The target is a bacterial aconitate isomerase. The site is a patch of strands, loops and helices where nonpolar side chains and exposed backbone lie among charged residues.

Target sequence: MKMLLRSVRLVIWSMAFLALTSLASAAEINVVSSGGFAAAYKALAPEFEKATGNTLKSAWGPSMGDTHNAIPQRLERGEPIDVVIMVGNSLDKLVKEGKVDPSSTVLLARSKIALAVRAGAPAPDIATVDALKQTMLKAKSIAYSDSASGTYIAKVMIPKLGLADALKDKARMIPAEPVGKVVARGEAEIGFQQLSELKPVEGILIVGLIPDAVQEVTLFSAGVVKGAKNPEGAKALLKYLASPQSAKVIDDTGLEAANH

The starting binder, a nanobody: QVQLQESGGGLVQAGGSLRLSCAASGTLDSDNVRGWYRQAPGKERELVAGIRSNGRTVYADSVKGRFTISRDNAKNTVYLQMNSLKPEDTAVYYCAVQDLLIRRGRPLPFYWGQGTQVTVSS

Structure prediction before any mutation:
Amino acid sequence: MKMLLRSVRLVIWSMAFLALTSLASAAEINVVSSGGFAAAYKALAPEFEKATGNTLKSAWGPSMGDTHNAIPQRLERGEPIDVVIMVGNSLDKLVKEGKVDPSSTVLLARSKIALAVRAGAPAPDIATVDALKQTMLKAKSIAYSDSASGTYIAKVMIPKLGLADALKDKARMIPAEPVGKVVARGEAEIGFQQLSELKPVEGILIVGLIPDAVQEVTLFSAGVVKGAKNPEGAKALLKYLASPQSAKVIDDTGLEAANH
Amino acid sequence: QVQLQESGGGLVQAGGSLRLSCAASGTLDSDNVRGWYRQAPGKERELVAGIRSNGRTVYADSVKGRFTISRDNAKNTVYLQMNSLKPEDTAVYYCAVQDLLIRRGRPLPFYWGQGTQVTVSS
């Protein structure tokens, strides 16, 4: 009777310790990424999971704004997030607000805006600023994103080119879906978005990057959230995403990896 | 520096077939679009067909079902099989390469071949 009670206590304690060590083994990393890095993240995530044994719990949302899925809104309501991947100036704001560990931040990639048409449509000339202006004036309809690239197109580039009045009835923001899909269906003649968001879309021709003189380079950065449940797993993921071995995969999605 | 050399153009009767070839020399980036454009007299240069490094193809509406683009990576060559040719297909045909990696430059400058004449008689 005394030996049986000792054996049961040891087994119960051993099972409790195994369960606690299993829970503490950093099995899960909660990640929220903005759309411009999504293709690169999705291409890189499976190998990270395989190599490390971690599980990535991934969600998506814009780097800014007050929609339900926006990264700042998720953090404000206290969602369990370990890593954010987002536009760099929005990440810097979260650091200043004390929501992201400033020592953890890393630049992952640079991004540029491109123009696309439907695959069967004539490819317009956009090689110069003047050619781009004429293409936009001739187009029957123009689409731009509901994110950083579309905000730049609508609020900076179009006014800078003197096109606001000419385009007011034919240029529109595309809410909640990729611009390339709208263009592929023929619902807009031309569309603007990050090259990395156009490249995955079937049924379009990417005409090219918009000219440098009217281009906006967007930085995609990552950081560890203050109070992360798995800070060690988060740091390992950031090191992997920022590593030279990830650079070719990032480049192939239409970004420029920060570290080669 | 990429250099492109077209071949296979010529004179053909309506309803006939031609096969264009475009050999590339130099280093191509890992993600690119190889394509064919055409320009008829007095008209703008227009896309005919493109093939991306991942095998995805695009065709102008006017050539769908008649033209087929293909790629031989071992020979660094793309082909345009043109069937059921019409007088409206008469043009100078150019091969081109668009680079889809932003760190190597802008995708806007295509590398262009010198062109090959295709003439379809009625």

Each chain is numbered sequentially, without antibody numbering. All structures and outcomes here are computed, and none is measured. Each round mutates the baseline, the best binder so far, and mutations always refer to the binder.

Round 1 makes L101Y and I102N in CDR3. L101 rests on target D251, and I102 on S111, K112, L209, L255 and E256. The predicted verdict is a greatly impaired binder. No reliable pose emerges. Polar asparagine may suit that partly nonpolar surface poorly, though tyrosine could share the blame.

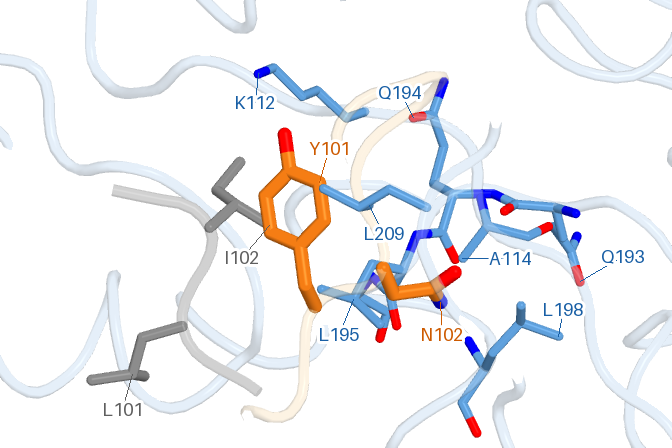
I102N and L101Y, overlaid on the earlier pose near target K112, L195 and L209, with old side chains gray, new ones orange and target residues blue. Here and below, any dashes link polar atoms that lie close in one sampled model; the text follows the consensus of the predictions, so the two can differ.

Round 2 pairs L101V and I102L with L108Y, replacing a CDR3 leucine that lies against target G208 and L209. This binder is predicted to engage far less tightly than the baseline. Its placement is uncertain, but two mutations are conservative, so shape may matter alongside hydrophobicity.

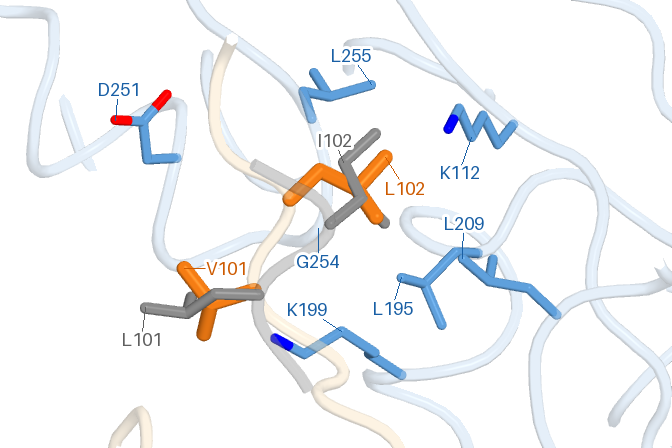
I102L and L101V near target L209, D251 and L255.

Round 3 combines L101K, beside target D251, with R56L. In CDR2, R56 forms a salt bridge with target E202 and a hydrogen bond to the P200 backbone. Predicted affinity probably sinks far below the baseline. The pose is unresolved, though leucine can make neither of arginine's bonds.

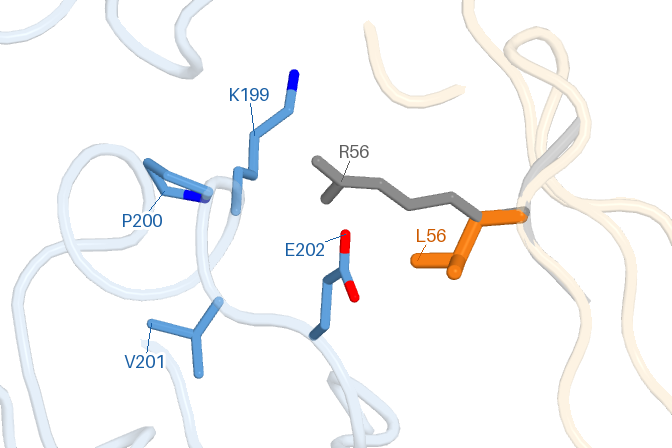
R56L, overlaid on the earlier pose near target P200 and E202.

Round 4 introduces P107T, at a CDR3 proline that only grazes target L209. The modelled complex appears far more stable and becomes the baseline. T107 packs against L209, and their backbones form a hydrogen bond. Replacing proline frees an amide hydrogen and loosens a backbone constraint, either of which may permit this pairing.

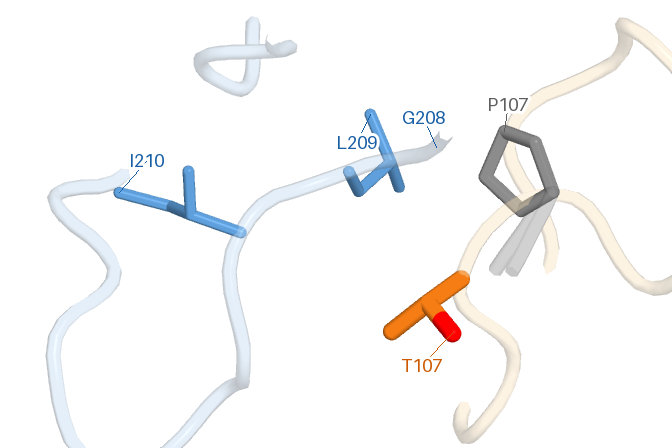
P107T beside target G208, L209 and I210.

Round 5 tests D31S in CDR1, where aspartate forms a salt bridge with target K199. The predicted hold loosens sharply. Serine scarcely reaches K199, and binder L100 loses its backbone hydrogen bond to that lysine. In this setting, the negative charge probably helps position K199.

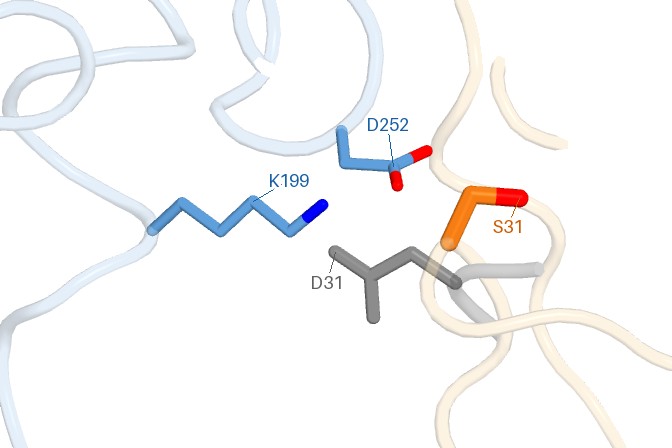
D31S near target K199 and D252.

Round 6 makes L100W, I102N and L108W. L100 packs and hydrogen-bonds with target K199, I102 covers the surface around L255, and L108 touches L195, G208 and L209. Binding is likely much looser in the model. The pose shifts, both tryptophans reach target I206, and N102 finds no lasting partner. Added bulk apparently cannot replace the original fit.

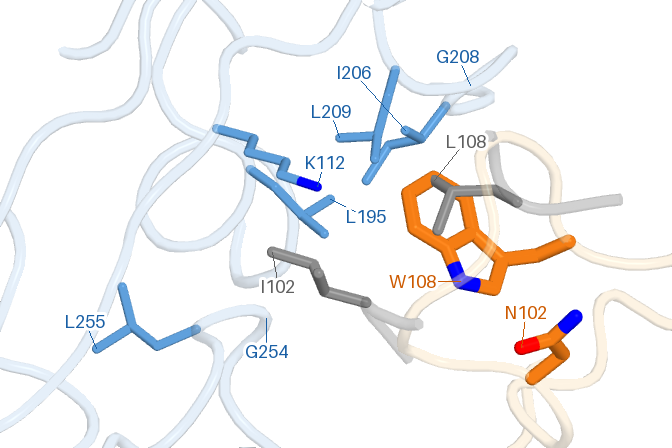
L108W and I102N near target L195, I206, L209 and L255.

Round 7 combines R52Y in CDR2 with P109R in CDR3. R52 hydrogen-bonds to the backbone of target K199 but sits near its positive charge, while P109 has no stable contact. The prediction is an improved binder, which becomes the baseline. Y52 brushes K199, I204 and I206, and R109 stays unengaged. Framework R45 and L47 gain backbone hydrogen bonds with target A123 and G120, although R56 loses its salt bridge. Relief of repulsion may contribute, but neither mutation is tested alone.

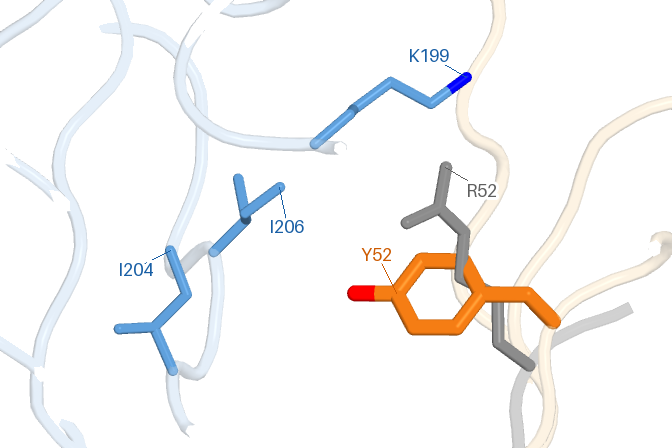
R52Y near target K199, I204 and I206.

Round 8 tries T107R, at a threonine that now only skims target L209. This binder is expected to engage far less tightly. It has no dependable pose, and so light a contact does not explain the loss. Arginine's length or charge may disturb the loop.

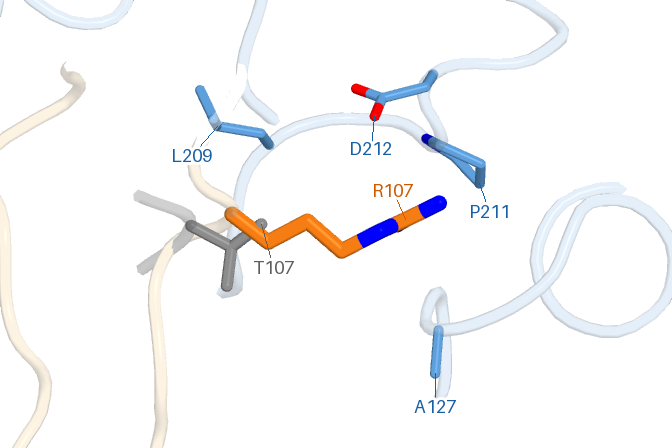
T107R near target L209, P211 and D212.

Round 9 makes V33I, at a CDR1 valine without a persistent target contact. Computed affinity probably falls far below the baseline. No clear pose results, and the contacts offer no explanation. The extra carbon might crowd the binder's own packing.

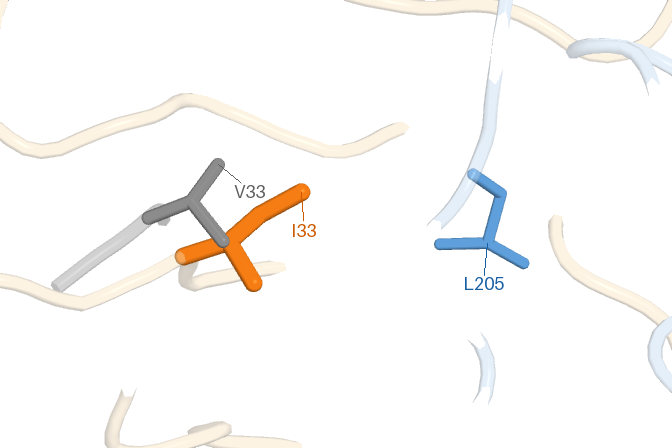
V33I near target L205.

Round 10 brings L100R, I102V and L108R to the residues lying on target K199, the L255 surface and L209, respectively. The modelled complex appears far less stable. Its geometry is uncertain, but charges replacing two packed leucines, one beside a lysine, are plausibly costly.

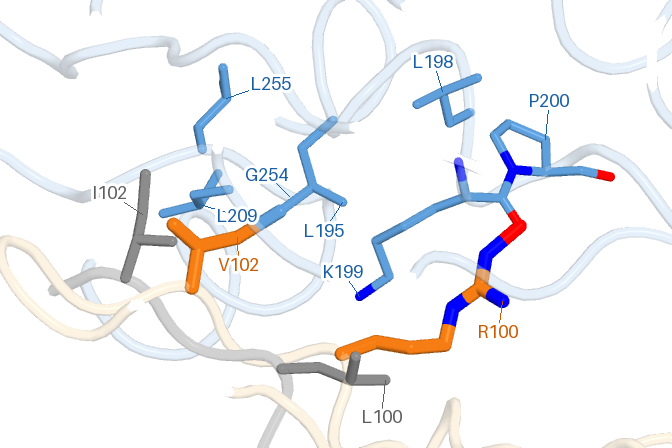
I102V and L100R near target K199, L209 and L255.

Round 11 pairs Y52R with I102T. Y52 lightly touches target K199, I204 and I206, while I102 packs on K112, L209 and G254 through E256. The predicted hold slackens greatly. R52 regains its hydrogen bond along with the unfavorable charge pairing. T102 hydrogen-bonds to the G254 backbone but packs only on L209. Renewed repulsion and reduced packing could both contribute.

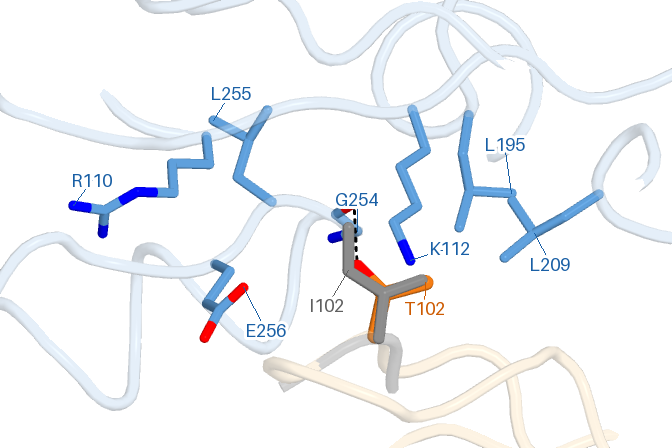
I102T near target L209, G254, L255 and E256.

Round 12 tests D31Y, where aspartate bridges to target K199 but also presses against the like-charged D252. Predicted binding is likely far looser. The variant cannot be placed with confidence. Tyrosine may be too large to sit between these residues.

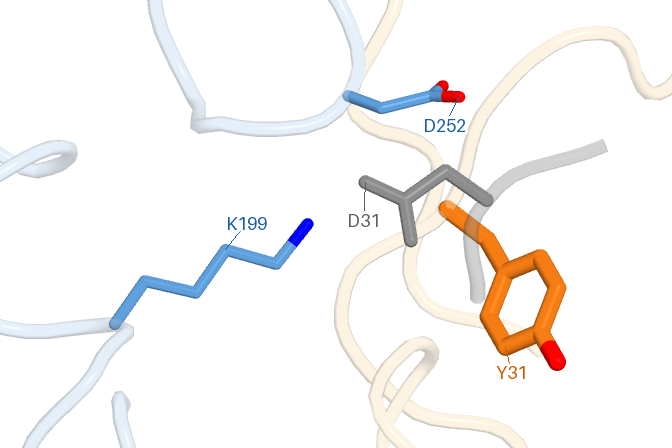
D31Y near target K199 and D252.

Round 13 makes Y52N and L100W, replacing a light contact and a firmer one with target K199. The computed verdict is a severely impaired binder. No trustworthy pose emerges. Tryptophan may crowd position 100, though it is again accompanied by another change.

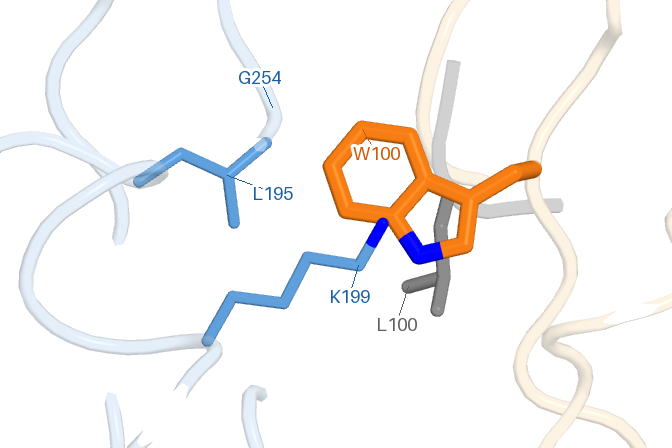
L100W near target L195, K199 and G254.

Round 14 combines D31S, N32Y and R34M in CDR1. D31 lies against target K199 and D252, while the other two lack regular contacts. This binder is predicted to engage more tightly and becomes the baseline. S31 hydrogen-bonds to K199 and the D252 backbone, and Y32 and M34 remain unengaged. Serine may help by keeping a link to the lysine without repelling the aspartate. Since D31S alone fared badly earlier, any benefit probably depends on its companions or the altered baseline.

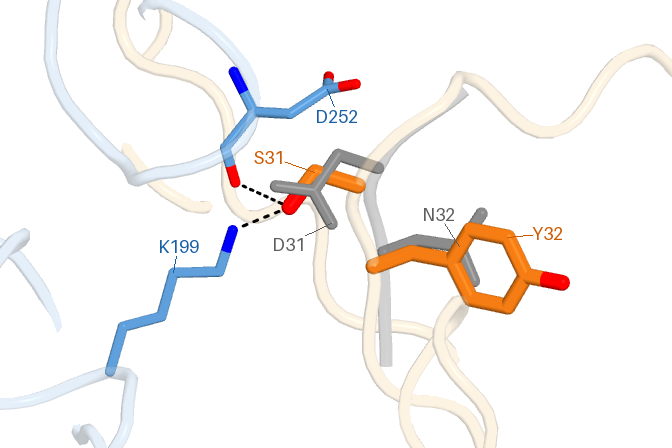
D31S and N32Y near target K199 and D252.

Round 15 makes R104K in CDR3, where the backbone hydrogen-bonds to target E256. Predicted affinity probably stays level, and the baseline stands. Lysine keeps both the bond and the charge, which likely explains the tolerance.

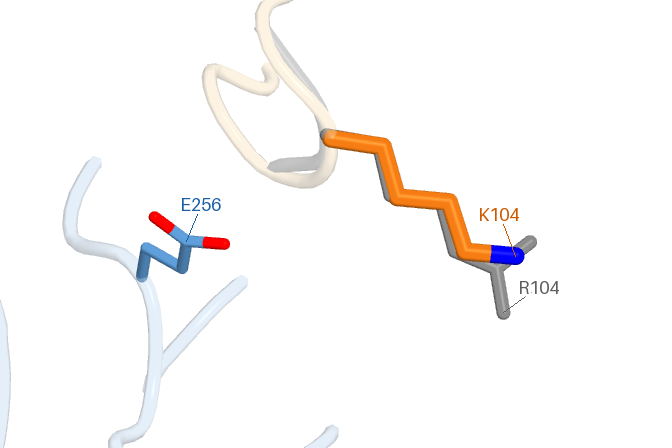
R104K beside target E256.

Round 16 tests R104K together with S30G, removing a CDR1 side chain that hydrogen-bonds to target K248 and D252. The modelled complex appears about as stable as the baseline, which is retained. Glycine makes only faint contact, and K104 keeps its bond, so the serine's hydrogen bonds seem dispensable.

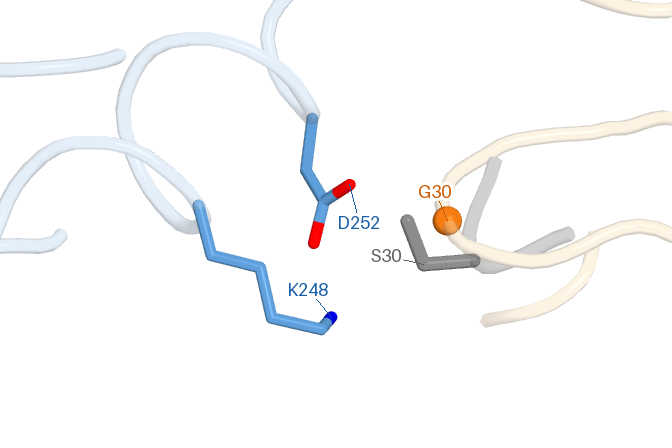
S30G near target K248 and D252.

Round 17 combines S30T, Y52M and R104K, at residues that respectively bond to target K248 and D252, brush K199 and I204, and bond to E256. The predicted hold weakens markedly. No pose is convincing. As R104K is tolerated alone, suspicion falls on threonine's branching or the loss of the aromatic ring.

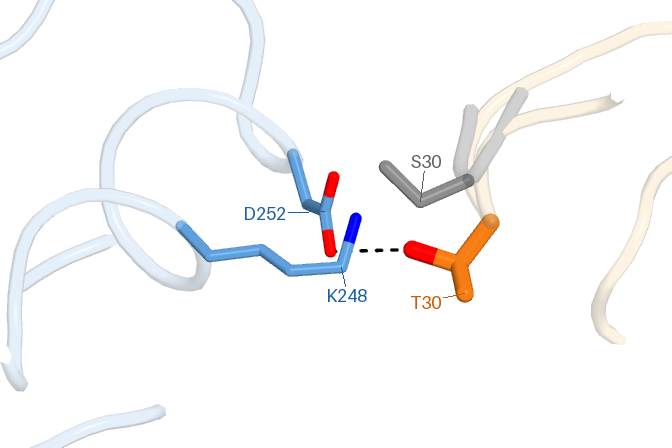
S30T near target K248 and D252.

The best design comes from round 14 and carries D31S, N32Y, R34M, R52Y, P107T and P109R. It has a confidently modelled interface and is predicted to bind far better than the start.

Its sequence: QVQLQESGGGLVQAGGSLRLSCAASGTLDSSYVMGWYRQAPGKERELVAGIYSNGRTVYADSVKGRFTISRDNAKNTVYLQMNSLKPEDTAVYYCAVQDLLIRRGRTLRFYWGQGTQVTVSS

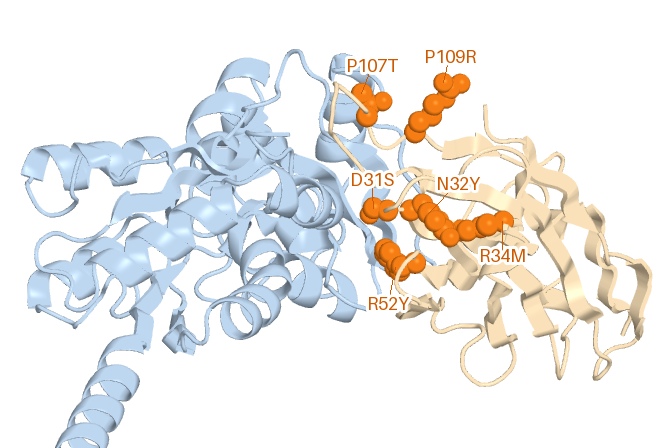
The final complex, with the target pale blue, the binder pale orange and the mutated side chains as orange spheres.

For this target, the predictions favor a closely fitted, nonpolar CDR3: L100 against target K199, L101 against D251, I102 on the surface around L255, and L108 over L195, G208 and L209. Every variant altering these binder positions fares much worse, although each carries several mutations. Threonine is preferred at 107 over proline or arginine.

Around target K199, the favored arrangement is tyrosine at binder position 52 and a small hydrogen-bonding residue at 31, with serine succeeding only alongside Y32 and M34. Polar contacts complete the interface: binder R56 and Q98 bond to target backbone, framework R45 and L47 pair with the loop at G120 and A123, and D61 and R103 form salt bridges with target R118 and D251. Position 30 tolerates glycine, and 104 tolerates lysine. The predictions argue against bulk at 31, enlarging V33, and exchanging the packed CDR3 residues for polar, charged or aromatic ones.